Fitting a Helical Minibinder to a Bacteroidales Flavoprotein

A surface that mixes glutamates with small alanines poses a chemical problem: a binder must cover the nonpolar patches while leaving the charges paired or exposed to water. The target here, a flavoprotein from Bacteroidales, presents such a surface to a 68-residue minibinder with two helices. All structures, and all verdicts on binding, come from calculation rather than measurement.

Target sequence: MDGEHKQSNGLYDRLSRYDADEGVVIAYGSMYGNTEQMAEAIAAELSAQGIKNIVMHNVSKSHPSYIIADIFRYKGLIIGSPTYSNQIYPEIESLLSKILVRELKGRYLGYFGSFTWAGAAVKRLAEFAEKSKFELVGDPVEMKQAMTELNYVQSENLARAMSDRLKKDR

Starting binder: MTQLEQHQEILRRLLRFIAEFEEEAAYYAPRASSSSFAAELLAEYEMKDRIFQRYARRAIRLIEEELQ

Here is the predicted structure of the unmutated complex.
Amino acid sequence: MDGEHKQSNGLYDRLSRYDADEGVVIAYGSMYGNTEQMAEAIAAELSAQGIKNIVMHNVSKSHPSYIIADIFRYKGLIIGSPTYSNQIYPEIESLLSKILVRELKGRYLGYFGSFTWAGAAVKRLAEFAEKSKFELVGDPVEMKQAMTELNYVQSENLARAMSDRLKKDR
Amino acid sequence: MTQLEQHQEILRRLLRFIAEFEEEAAYYAPRASSSSFAAELLAEYEMKDRIFQRYARRAIRLIEEELQ
């Protein structure tokens, strides 16, 4: 009976929430390198904290299907975006929509962004965090134009918060 | 990916950024005395170089620990 979907779907939904692997997907958009550099700082700290599965995706270079597959595989998700034309980076917006449509659950979320005039990227990411119902870790990081030394400290703190949360599930 | 392989990949990417920051700093250094814009960029790249070098030295120690 193909009509066992209801019961099978409920079982698979529960299993998928508990079957995600320890790891972090870092998905970022970058125009001038600053969000990429923050993503690298985060990855370096996660690695130093003993996280083995750290997957980096530049959303302009990785096909969205690969990014989504990794987001479904790993418990941790960190999303970074510049502000472009007073809006979040378009490929990041597209990714957020794809995540929401799939109603994924049971993920730990951190985010960061940059701006020149207004912090549209971080504002949009905060709206996504609310809609997704993912568990937010750490404090979001917001850069004005280029990273400062404080922003690097903030990125390290975000990475440590994510690592700490993942380790609680061990 | 093993922890060793992860540390090695992190180090490889850090070294690429360090090389970029040092090239940019070298470009702006001779211009910094006559241009405030160049002086600001020099300071930015020197700061990033310092931070990424710290991350790279940590990655090297972690690789050495994995290799024992």
């Amino acid at each position: 009976m193909d009509g066992e979907h209801k019961q099978s779907n409920g079982l698979y939904d529960r299993l998928s929430r508990y079957d995600a692997d320890e790891g972090v997907v870092i998905a970022y958009g970058s125009m001038y390198g600053n969000t990429e550099q923050m993503a690298e700082a985060i990855a370096a700290e996660l690695s130093a904290q003993g996280i083995k599965n750290i997957v980096m995706h530049n959303v302009s270079k990785s096909h969205p299907s690969y990014i989504i597959a990794d987001i479904f595989r790993y418990k941790g998700l960190i999303i970074g975006s510049p502000t472009y034309s007073n809006q979040i980076y378009p490929e990041i917006e597209s990714l957020l929509s794809k995540i929401l449509v799939r109603e994924l659950k049971g993920r730990y979320l951190g985010y960061f962004g940059s701006f020149t005039w207004a912090g549209a990227a971080v504002k949009r990411l905060a709206e996504f965090a609310e809609k997704s119902k993912f568990e937010l870790v750490g404090d979001p990081v917001e850069m004005k134009q280029a990273m400062t030394e404080l922003n690097y400290v903030q990125s390290e703190n975000l990475a440590r918060a994510m690592s700490d949360r993942l380790k609680k599930d061990r | 990916m093993t922890q060793l392989e992860q540390h090695q990949e992190i180090l490889r990417r850090l070294l690429r950024f360090i090389a970029e920051f040092e090239e940019e700093a070298a470009y702006y250094a001779p211009r910094a005395s006559s241009s405030s814009f160049a002086a600001e960029l020099l300071a930015e790249y020197e700061m990033k170089d310092r931070i990424f070098q710290r991350y790279a030295r940590r990655a090297i120690r972690l690789i050495e620990e994995e290799l024992q």

Each round modifies the current lead, and mutations carry forward only when the variant replaces it.

Round 1 changes L to H at position 11, a first-helix site with no steady target contact. Computed binding falls sharply, and the variant cannot be placed reliably on the target. The contacts do not explain why.

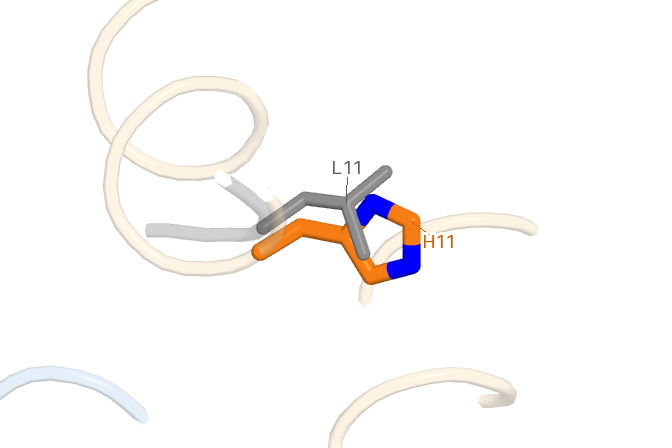
L to H at position 11, overlaid on the earlier pose with no target residue in range; close-ups show old side chains in gray, new ones in orange and any target residues in blue. Only one of the repeated predictions is pictured each time, with dashes for its possible hydrogen bonds; the text goes by what most predictions agree on, which may be fewer bonds.

Round 2 changes K to E at position 48, on the second helix, where the lysine hydrogen-bonds to target N34 and Q37. The calculation strongly disfavors it and finds no dependable pose. Glutamate cannot donate those hydrogen bonds, and the acidic surface probably repels it.

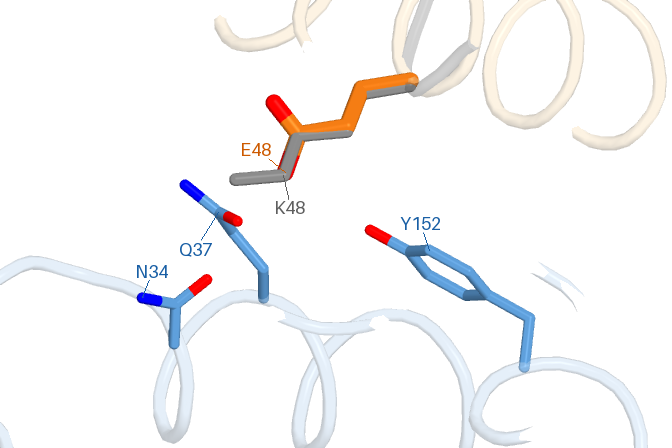
K to E at position 48, overlaid on the earlier pose, with target N34, Q37 and Y152.

Round 3 tries L to F at position 62, where the leucine rests against target A48. Computed binding goes down steeply, leaving the binder's placement uncertain. The rigid ring may be too bulky here.

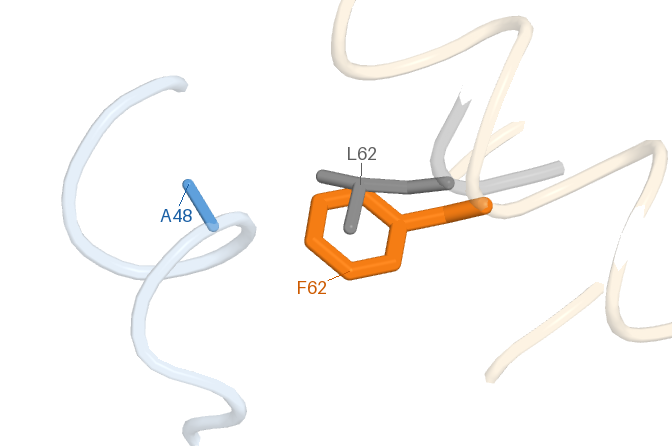
L to F at position 62, with target A48.

Round 4 changes I to Y at position 10, which lies against target A43, A44 and S47. Computed binding is about level, so isoleucine stays. Tyrosine trades target A44 for I54, suggesting an even exchange of packing.

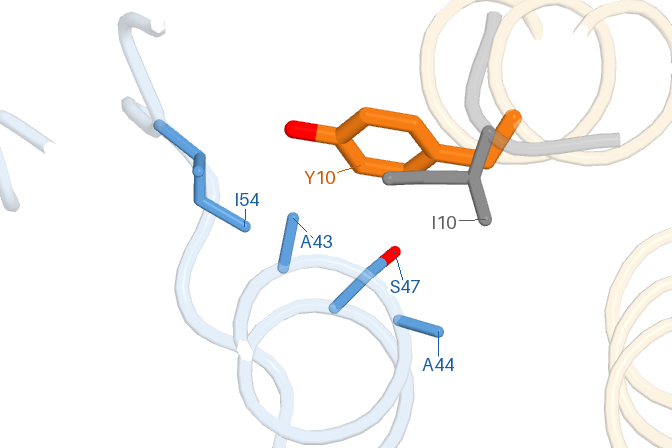
I to Y at position 10, with target A43, A44, S47 and I54.

Round 5 combines R to F at position 13, F to L at 17, F to H at 21 and R to D at 58. The arginines pair with target E40 and E45, respectively; both phenylalanines touch target Q37, and F17 also covers E36 and E40. The set is strongly disfavored by the calculation, and no reliable complex emerges. Losing the salt bridges is a plausible cause, though no mutation is isolated.

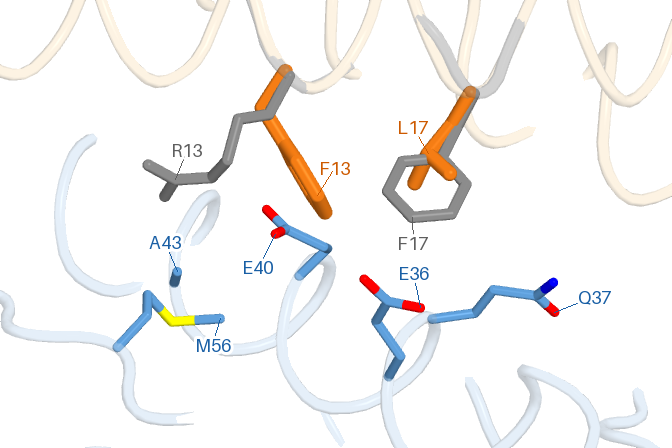
R to F at position 13 and F to L at 17, overlaid on the earlier pose, with target E36, Q37, E40, A43 and M56.

Round 6 changes E to K at position 24, a first-helix residue without lasting target contact. Computed binding goes up, making this the current lead. The lysine also has no steady partner, but reversing the charge may ease long-range repulsion from the acidic site.

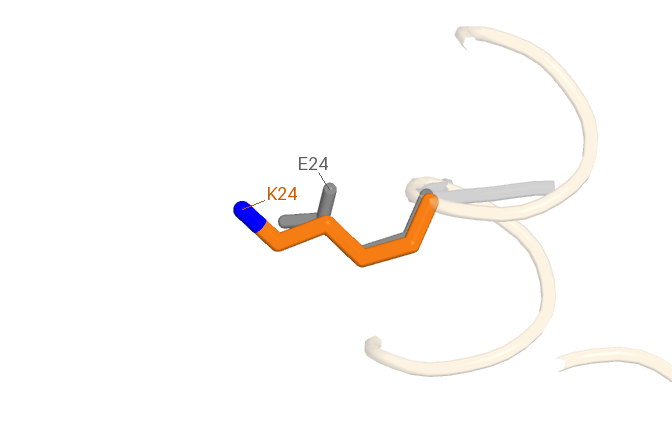
E to K at position 24, with no target residue in range.

Round 7 tests F to I at position 21, whose ring lies against target Q37. The calculation disfavors it. Isoleucine loses that contact, and binder K48 loses its hold on target N34 and Y152, although binder R13 gains target M56. In this sequence, the ring may help seat the neighboring interface.

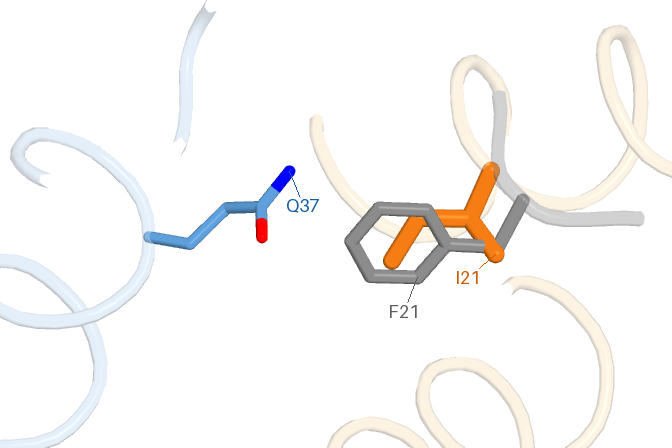
F to I at position 21, with target Q37.

Round 8 changes E to S at position 9, which has no regular target partner. The mutation is favored by the calculation and joins the current lead. Serine makes no steady contact either, but binder Q6 gains hydrogen bonds to target S47 and the backbone of I51 and I54. Those bonds, or the reduced negative charge, may account for the gain.

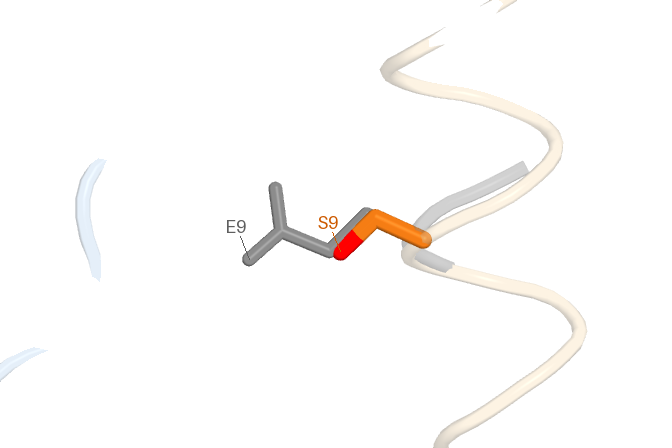
E to S at position 9, with no target residue in range.

Round 9 combines Q to I at position 6, R to W at 50, F to R at 52 and L to V at 62. Binder Q6 makes the bonds just described, R50 pairs with target E149, F52 touches target Q37 and Y152, and L62 meets target A48. Computed binding drops heavily, with no trustworthy pose. Removing polar partners while putting charge into a packed position could be responsible, but the effects cannot be separated.

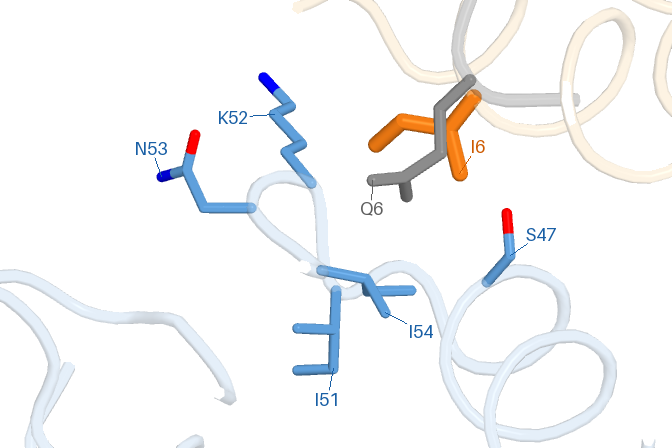
Q to I at position 6, overlaid on the earlier pose, with target S47, I51, K52, N53 and I54.

Round 10 changes A to Q at position 59, a second-helix site lacking steady target contact. Computed binding rises, and the variant becomes the current lead. Glutamine hydrogen-bonds to target S47, while binder Q6 gives up its own bond there. The longer side chain probably helps by reaching a hydroxyl that alanine cannot engage.

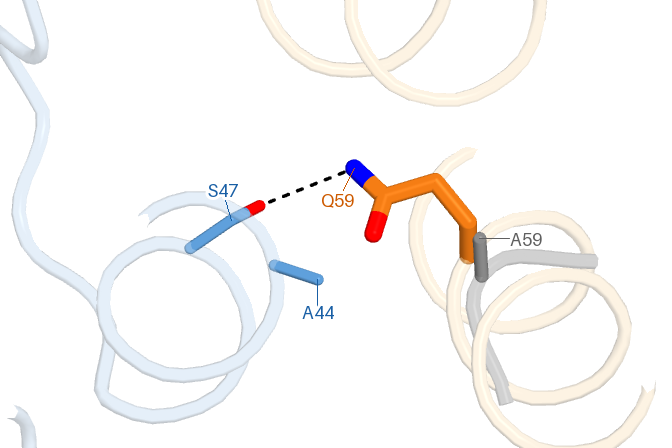
A to Q at position 59, with target A44 and S47.

Round 11 brings H to F at position 7, R to D at 13, F to L at 21 and L to M at 62. The original residues contact target S47, E40, Q37 and A48, respectively. The calculation strongly disfavors the combination. Binder F7 loses the hydrogen bond to S47, L21 only grazes Q37, and M62 touches S47 and A48. Binder D13 sets a negative charge beside target E40, a likely contributor that is not tested alone.

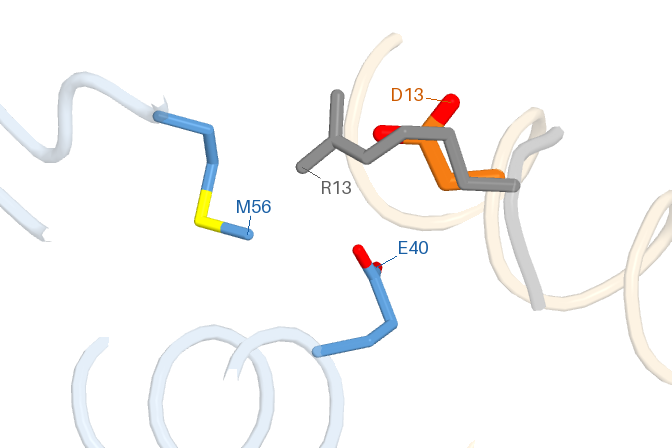
R to D at position 13, with target E40 and M56.

Round 12 changes P to A at position 30, which has no persistent target contact. Computed binding is essentially unchanged, and proline stays. Alanine also lacks a partner, and although binder F52 gains contact with target E40, no benefit shows.

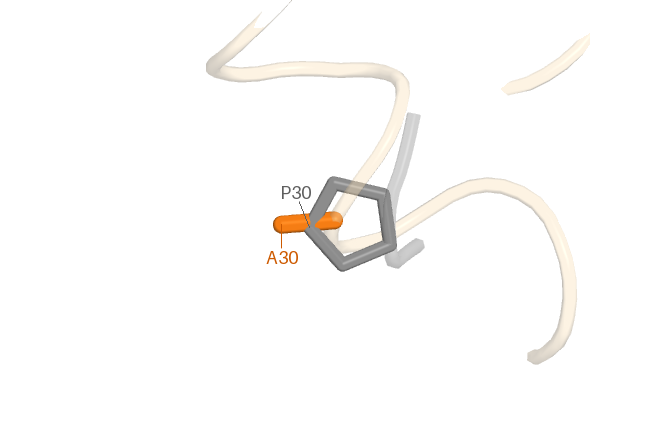
P to A at position 30, with no target residue in range.

Round 13 combines Q to K at position 6, L to I at 14, R to Y at 16 and F to S at 17. Binder Q6 bonds to the target backbone, L14 and R16 brush target A44 and E36, and F17 covers target E36, Q37 and E40. Computed binding goes far down. Binder K6 now bonds to target N53 and S17 to target E40, while I14 and Y16 make little or no contact. The new bonds may be poor compensation for the lost backbone bonds and packing.

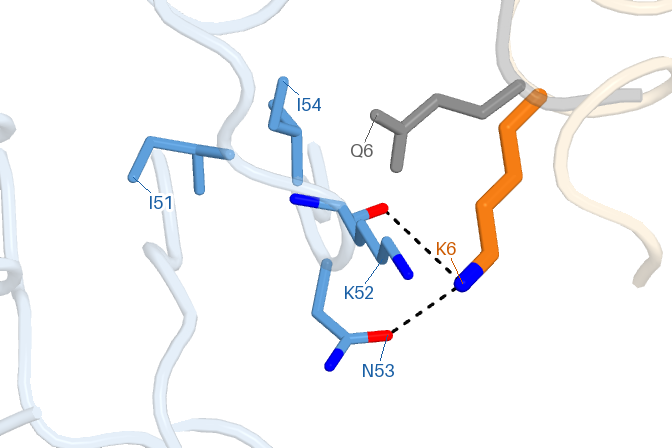
Q to K at position 6, with target I51, K52, N53 and I54.

Round 14 tries L to A at position 41, a second-helix residue without a steady target partner. The calculation is indifferent, so leucine remains. Alanine is equally uninvolved, suggesting that the interface needs little from this position.

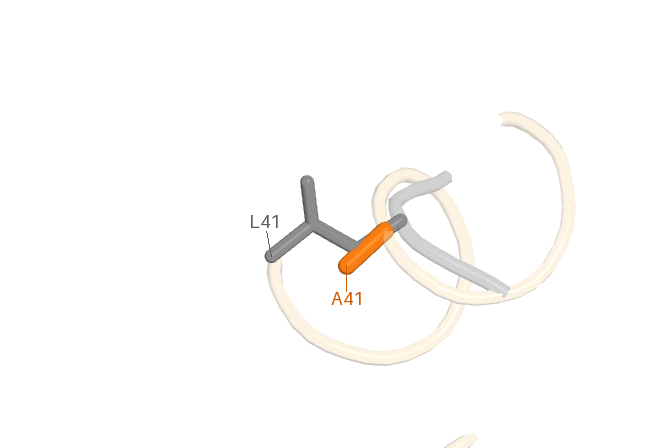
L to A at position 41, with no target residue in range.

Round 15 changes Q to Y at position 6, whose amide hydrogen-bonds to the backbone of target I51, K52 and I54. The mutation is heavily disfavored by the calculation. Tyrosine lies against target I54 and V55 but makes none of those bonds. Packing apparently cannot replace an amide that both donates and accepts hydrogen bonds.

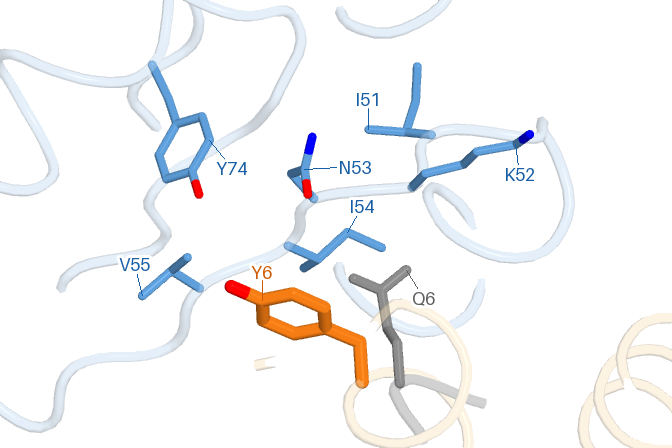
Q to Y at position 6, with target I51, K52, N53, I54, V55 and Y74.

Round 16 combines L to H at position 11, F to L at 17, F to I at 21 and P to A at 30. Only the phenylalanines make steady contacts, F17 with target E36, Q37 and E40, and F21 with Q37. Computed binding goes up, and all four mutations enter the current lead. Binder L17 keeps the ring's partners, while I21 only skims Q37. Binder H7 and E44 gain packing against target S47 and A146, respectively, although binder E20 nears the like-charged target E36. Since the mutations at 11 and 21 were each disfavored alone, their effects seem to depend on the surrounding sequence, and no single change can take the credit.

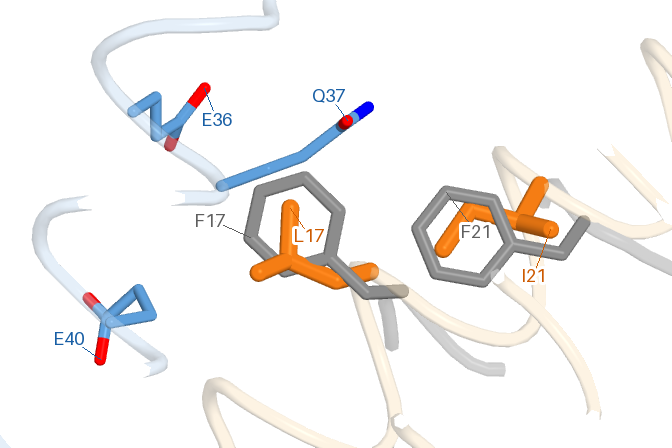
F to L at position 17 and F to I at 21, with target E36, Q37 and E40.

Round 17 changes E to Q at position 22, which makes no steady target contact. Computed binding holds about level, and glutamate stays. Glutamine finds no partner either, so removing a negative charge does not appear to help everywhere.

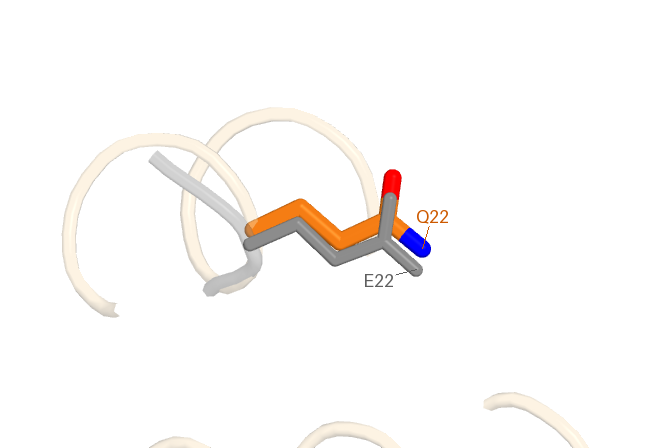
E to Q at position 22, with no target residue in range.

The best design is the one from round 16, with computed binding far above the start and a confidently predicted interface. It carries S9, H11, L17, I21, K24, A30 and Q59.

Final sequence: MTQLEQHQSIHRRLLRLIAEIEEKAAYYAARASSSSFAAELLAEYEMKDRIFQRYARRQIRLIEEELQ

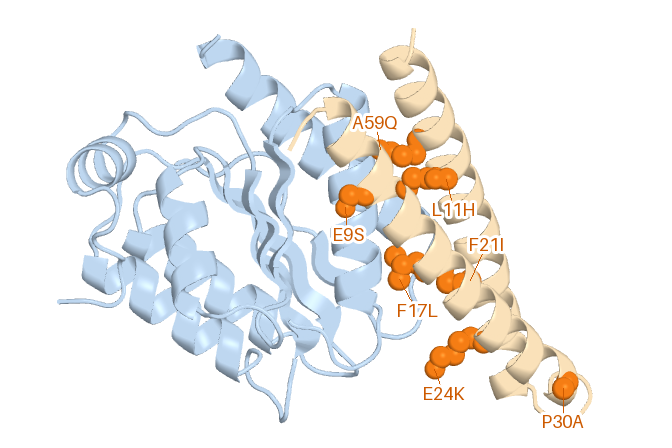
The final complex, with the target in pale blue, the binder in pale orange and side chains that differ from the start as orange spheres.

The predictions favor a binder that surrounds nonpolar packing with well-matched polar groups. Single mutations support an amide at position 6 for the target backbone, lysine at 48 for target N34 and Q37, and glutamine at 59 for target S47, which binder H7 also engages. Arginines at 13, 54 and 58 pair with target E40, E156 and E45 in the model. Binder I10, Y55 and L62 cover the target's alanines, M47, I51 and F52 gather around target Y152, and either leucine or phenylalanine supplies packing at 17.

The calculation disfavors glutamate at 48 and aromatic rings at 6 or 62. Combined mutations also argue, less directly, against acids at 13 or 58. Removing negative charge outside the contact surface is favored at 9 and 24, but makes no clear difference at 22.